Design review of a nanobody against a bacterial plasmid stabilization system protein

The target is a plasmid stabilization system protein from bacteria.

Target sequence: MKIVQILQSRKFDKQYKKLPDDIKKAYQKQLGFLLSDSQHPSLNMKKLQGEDNIWECRINISYRFTFQFENNIIYLRSIGTHSILKFPLILS

Starting nanobody, numbered sequentially along the chain: QVQLVESGGGLVQPGGRLRLSCAASGFTVNPPLMQWYRQSPGTERELVAAIGLSGRSTDYGDSVKGRFTISRDNAKTTVYLEMNSLKPEDTATYYCSAYALAKYYWGRGTQVTVSS

Every structure and binding outcome here comes from prediction, and none has been measured.

The first step, Leu101Glu in the binder's CDR3, leaves predicted binding about unchanged. Leucine rests against the target's Gln28 and hydrogen-bonds to it through the backbone. Glutamate keeps the bond and gives up the packing, which suggests that this side-chain contact contributes little. The starting design remains the baseline.

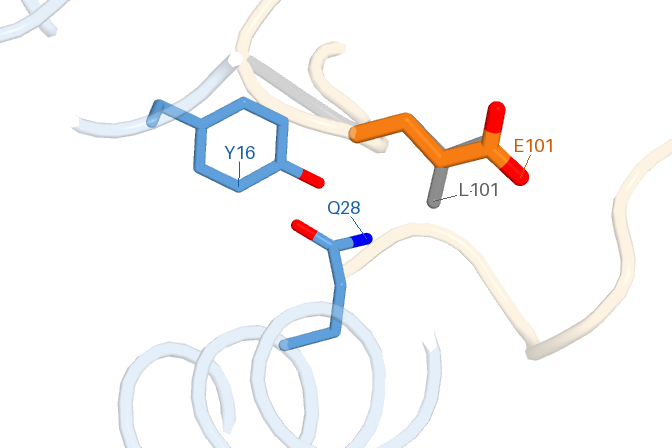
Leu101Glu beside target Tyr16 and Gln28, with the old side chain in gray, the new one in orange and target residues in blue. Dashes in these pictures mark polar contacts in a single prediction; a bond that most other predictions lack is treated as absent in the text.

Pro31Ala, in CDR1, scores level with the baseline and is not kept. Proline and alanine both only graze the target's Gln28, so the proline ring appears to offer little that a methyl group cannot.

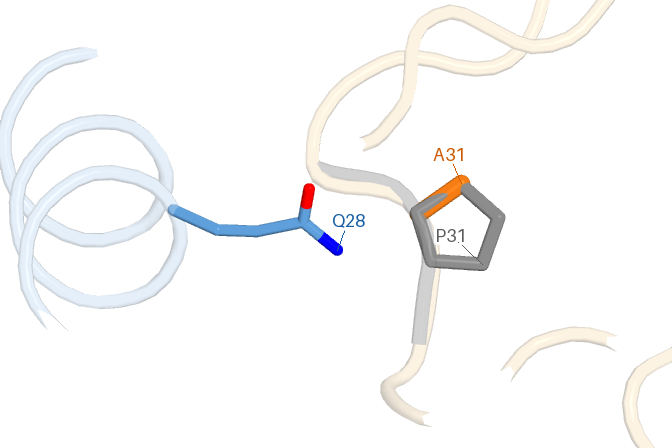
Pro31Ala next to the target's Gln28.

One position along, Pro32Lys is predicted to impair binding severely. The proline sits against the target's Gln28 and Leu31, whereas the lysine variant cannot be placed on the target with confidence. A long, charged side chain probably fits poorly in this close, partly hydrophobic spot. The swap is dropped.

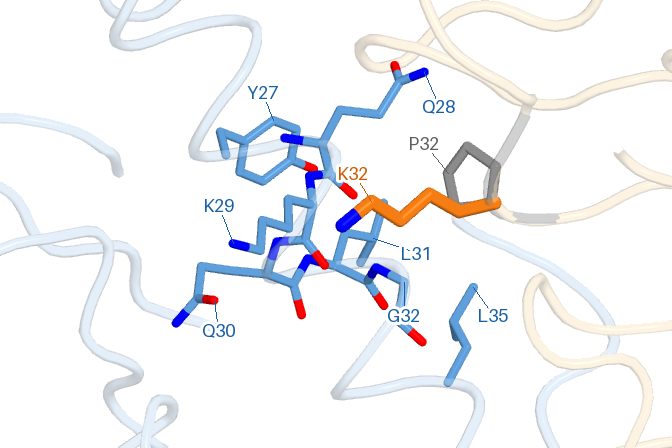
Pro32Lys overlaid on the baseline's pose, among target residues including Gln28, Leu31, Gly32 and Leu35.

Tyr99Phe, in CDR3, scores far below the baseline. The tyrosine lies against the target's Ile6, Gln8 and Leu31 and hydrogen-bonds to Gln8 and Tyr27. Phenylalanine lacks only the hydroxyl, yet no reliable binding mode emerges for it. The likely reading is that the hydroxyl's bonds help fix the nanobody in place, and tyrosine stays.

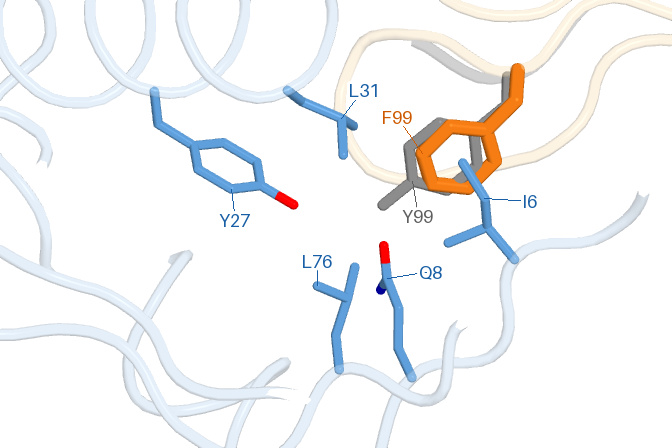
Tyr99Phe with target Ile6, Gln8, Tyr27, Leu31 and Leu76.

With Asp59Ile, in CDR2, predicted affinity is much higher. Aspartate contacts only the target's Val4, while isoleucine reaches Lys2, Ile3, Val4 and Asn72. The binder's Leu33 also gains packing against target Ile3 and Leu35. A branched hydrocarbon plausibly suits the nonpolar side chains near the target's N-terminus better than a carboxylate, which is costly to remove from water. This variant becomes the baseline.

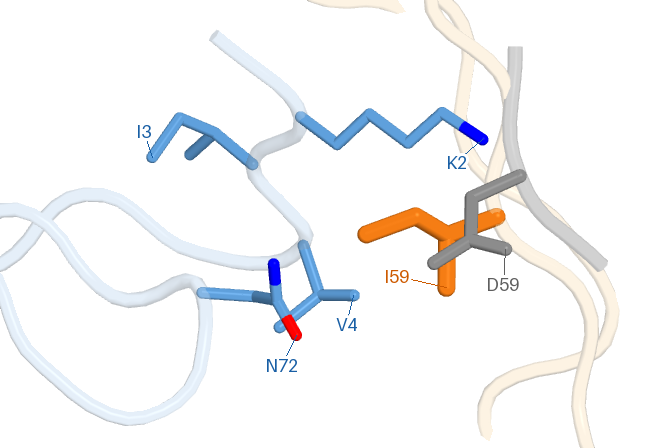
Asp59Ile with target Lys2, Ile3, Val4 and Asn72.

The next step repeats Tyr99Phe, now with Ile59 present, and predicted binding is reduced. This time the modelled complex holds together. The ring still meets the target's Ile6, Gln8 and Leu31, but the hydrogen bonds to Gln8 and Tyr27 are gone. Elsewhere, binder Pro32 picks up target Gly32, while binder Leu33 and Leu101 lose their packing on target Leu35 and Gln28, respectively. Since the ring's own packing survives, the result again points to the hydroxyl. Tyr99 is retained.

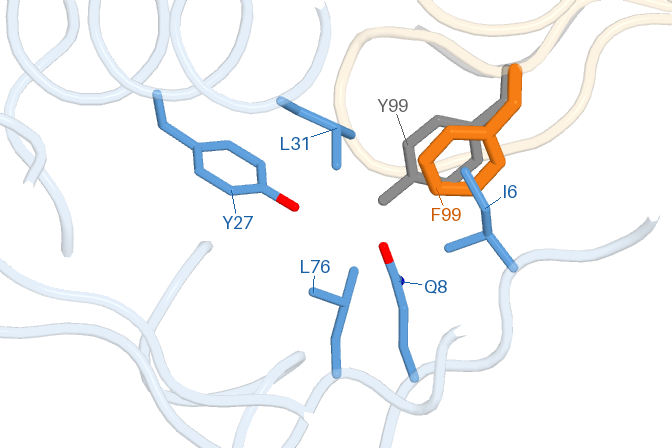
Tyr99Phe in the Ile59 design, with target Ile6, Gln8, Tyr27, Leu31 and Leu76.

Ala102Ser, in CDR3, is computed to be unfavorable. Alanine leans on the target's Tyr16 and makes a backbone hydrogen bond to Gln8. Serine keeps the Tyr16 contact but loses the bond. Its added hydroxyl may nudge the loop out of position, which is one way a side-chain swap can cost a main-chain interaction. The baseline keeps alanine.

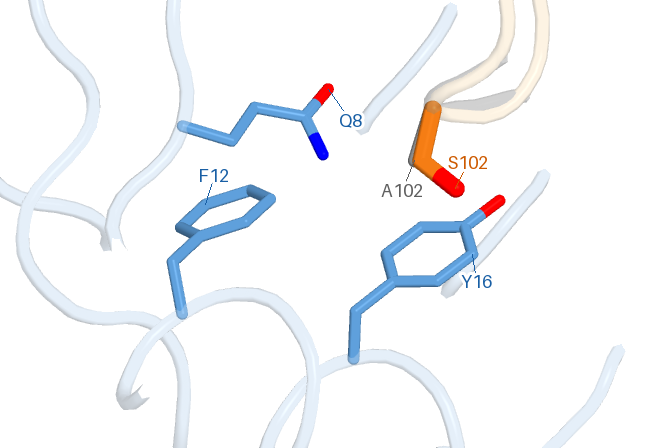
Ala102Ser near target Gln8, Phe12 and Tyr16.

Asn30Gln, in CDR1, makes no appreciable difference to predicted affinity. Asparagine is only marginally in contact with the target's Gln28, and the glutamine variant forms a backbone hydrogen bond to it. The new bond brings no evident benefit, and the swap is not carried forward.

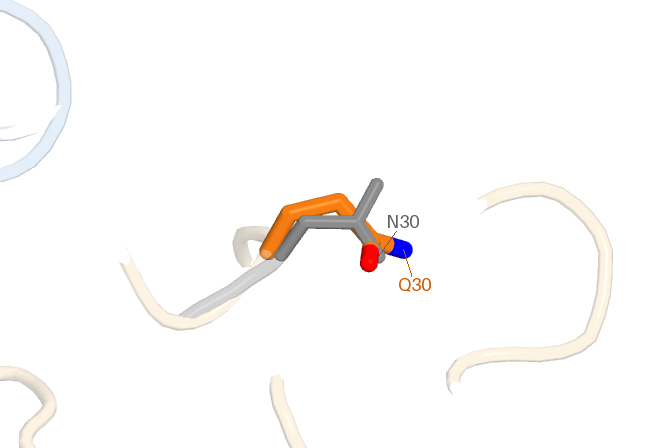
Asn30Gln, with no target residue near enough to be drawn.

Back in CDR3, Tyr99Leu greatly reduces predicted binding. Leucine is hydrophobic, but it has neither the flat ring that covers the target's Ile6, Gln8 and Leu31 nor the hydroxyl that bonds to Gln8 and Tyr27. The variant has no dependable placement, so its contacts cannot be read, but hydrophobicity alone seems insufficient here. The baseline stands.

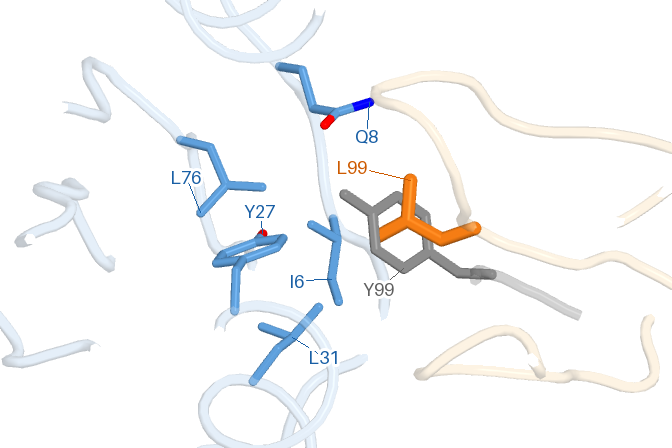
Tyr99Leu among target Ile6, Gln8, Tyr27, Leu31 and Leu76.

Leu101Gly scores below the baseline and is set aside. Glycine preserves the backbone hydrogen bond to the target's Gln28 but loses the packing there, and the binder's Tyr99 loses its bond to target Tyr27. Glutamate gave up the same packing without penalty, so that loss is an unlikely explanation by itself. More plausibly, glycine loosens CDR3 and disturbs the nearby tyrosine.

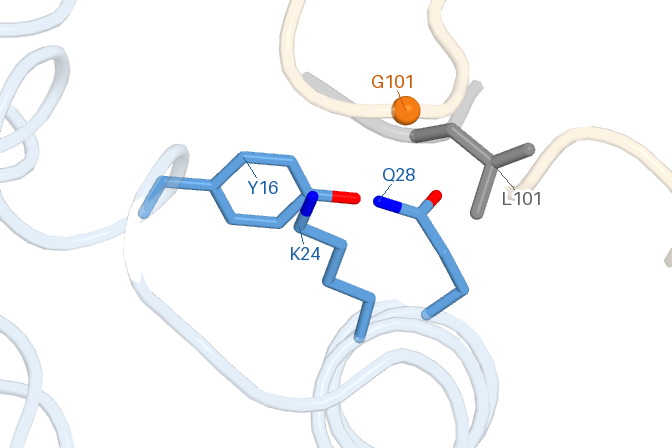
Leu101Gly with target Tyr16, Lys24 and Gln28.

Predicted binding is essentially unchanged by Asn30Leu. As with glutamine, a glancing contact with the target's Gln28 becomes a backbone hydrogen bond. Polar and nonpolar residues fare alike at this CDR1 position, as would be expected of a side chain that lies outside the interface. Asn30 stays.

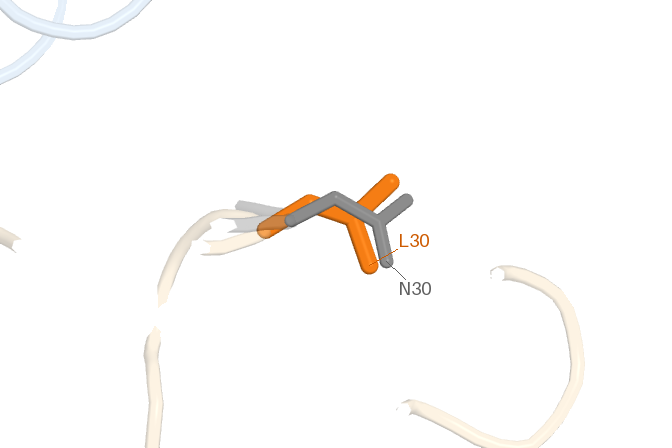
Asn30Leu, with no target residue within drawing distance.

Tyr99Ser is computed to be strongly unfavorable, and the variant finds no convincing position on the target. Serine has a hydroxyl, but its side chain is probably too short to deliver it to the target's Gln8 and Tyr27, and it offers little surface for Ile6 and Leu31. Taken with phenylalanine and leucine, this suggests that the site needs ring and hydroxyl together. The swap is discarded.

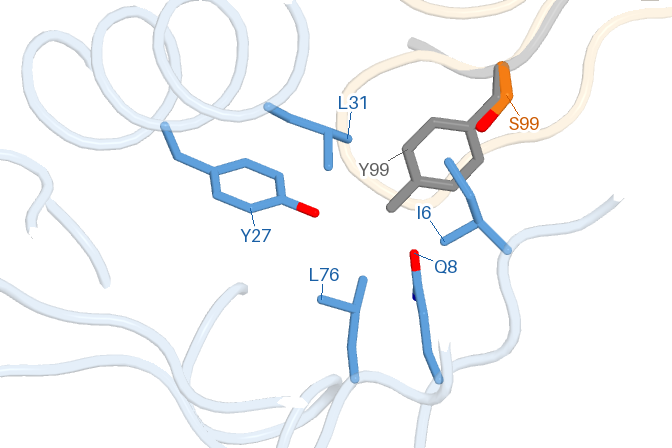
Tyr99Ser overlaid on the baseline's pose, with target Ile6, Gln8, Tyr27, Leu31 and Leu76.

Gly52Tyr, in CDR2, is predicted to improve binding. Glycine has no consistent contact with the target, whereas tyrosine settles against target Ile3 and Leu35 and hydrogen-bonds to the Ile3 backbone. In exchange, binder Leu33 loses its contacts with those same residues, and binder Ser54 loses a backbone bond to target Ser36. Binder Val29 gains packing on target Lys25. Tyrosine seems to repay the losses by covering the hydrophobic patch while also satisfying a main-chain polar group. Tyr52 joins Ile59 in the baseline.

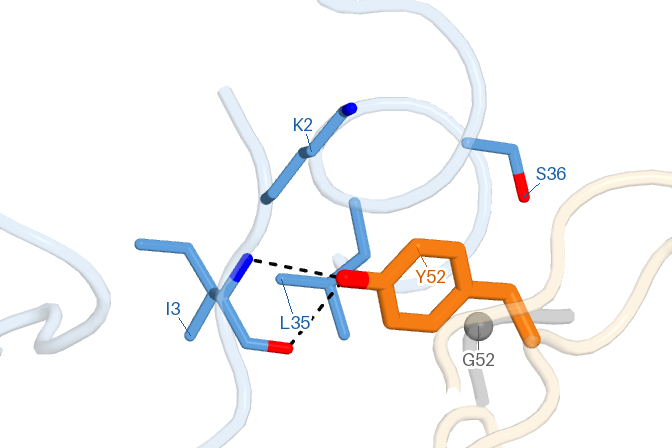
Gly52Tyr with target Lys2, Ile3, Leu35 and Ser36.

Next door, Leu53Trp scores about even with the baseline. Leucine only brushes the target's Gly32 and Ser36, while tryptophan lies against Lys29 and Gly32 on the same helix. The contacts do not explain why the extra packing brings no gain. Leu53 is kept.

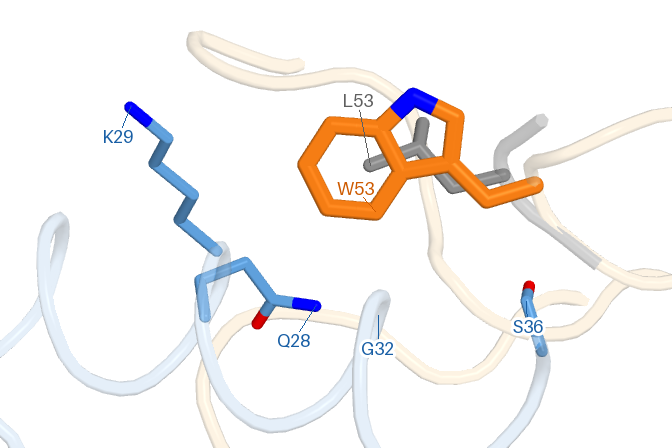
Leu53Trp beside target Gln28, Lys29, Gly32 and Ser36.

Predicted affinity is higher with Pro32Val, in CDR1. Valine holds proline's contacts with the target's Gln28 and Leu31 and extends along the helix to Gly32 and Leu35. New backbone hydrogen bonds also appear, from binder Asn30 to target Gln28 and from binder Leu101 to target Tyr16. Because the target's Gly32 has no side chain, it probably leaves a shallow hollow that suits a compact nonpolar residue far better than the lysine tried earlier. Val32 is added to the baseline.

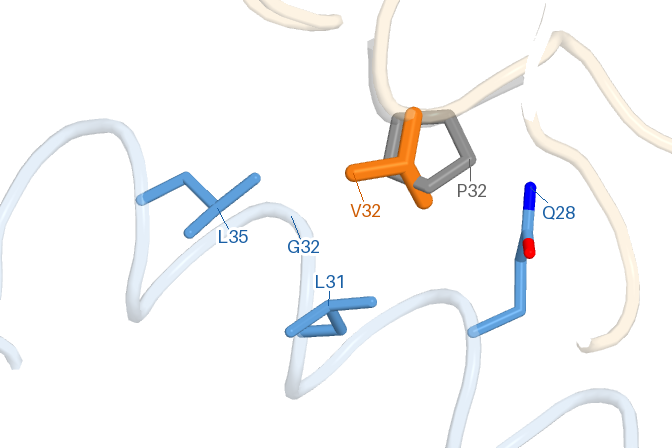
Pro32Val with target Gln28, Leu31, Gly32 and Leu35.

Leu101Gln, in CDR3, lowers predicted affinity. In this baseline, leucine packs against the target's Lys24 and Gln28, and its backbone bonds to Tyr16 and Gln28. Glutamine retains only the bond to Gln28. The contrast with the harmless glutamate swap may arise because leucine now has more contacts to lose, although the two swaps were never compared in the same design. Leucine stays.

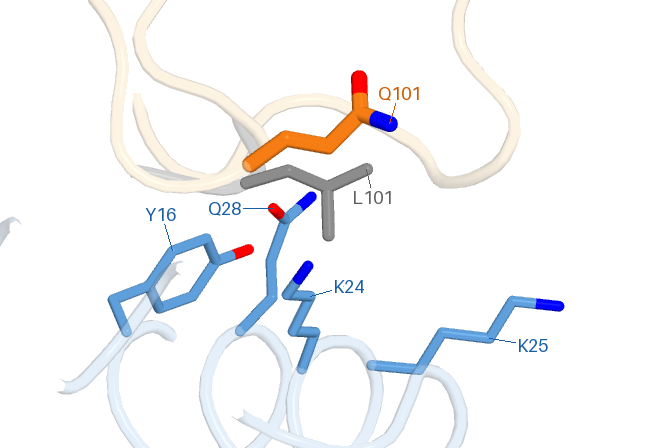
Leu101Gln with target Tyr16, Lys24, Lys25 and Gln28.

The best design overall carries Pro32Val, Gly52Tyr and Asp59Ile. It scores far above the starting nanobody, and its interface is predicted with confidence.

Final sequence: QVQLVESGGGLVQPGGRLRLSCAASGFTVNPVLMQWYRQSPGTERELVAAIYLSGRSTIYGDSVKGRFTISRDNAKTTVYLEMNSLKPEDTATYYCSAYALAKYYWGRGTQVTVSS

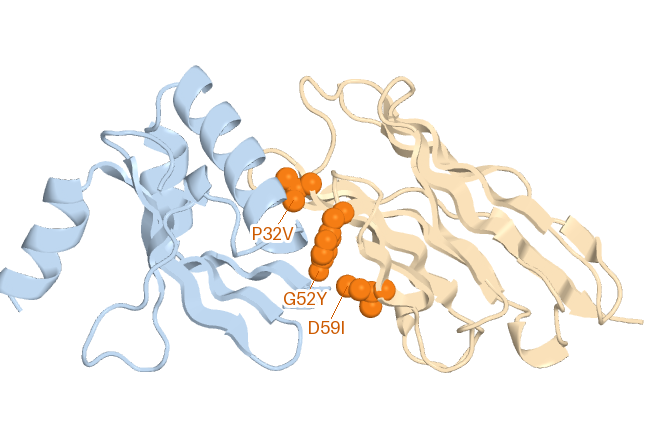
The whole final complex, with the target in pale blue, the binder in pale orange and the side chains that differ from the start as orange spheres.

The predictions favor a binder anchored by tyrosine at position 99, with its ring against the target's Ile6, Gln8 and Leu31 and its hydroxyl within reach of Gln8 and Tyr27. The rest of CDR3 appears to support that anchor. Binder Leu101 lies on target Lys24 and Gln28 with backbone bonds to Tyr16 and Gln28, and the small binder Ala102 fits against target Tyr16 while bonding to Gln8. Binder Leu33 and Tyr104 meet target Ile6, and binder Gln35 and Leu47 meet target Val4, but none of these was varied, so their importance is untested.

The predicted gains come from covering nonpolar surface on the target's N-terminal stretch and nearby helix. The largest comes from a branched hydrophobic residue, isoleucine, at binder position 59, which ends up against target Lys2 and Val4. Position 52 favors a tyrosine that spans target Ile3, Leu35 and Ser36 and bonds to the Ile3 backbone. Position 32 favors a compact valine along the target helix from Gln28 to Leu35.

The predictions argue against replacing the binder's Tyr99, even with phenylalanine, and against lysine at 32, aspartate at 59, glycine or glutamine at 101, and serine at 102. Binder positions 30, 31 and 53 are indifferent to the swaps tried, even where those add a contact, so they look like the places with the most freedom to vary.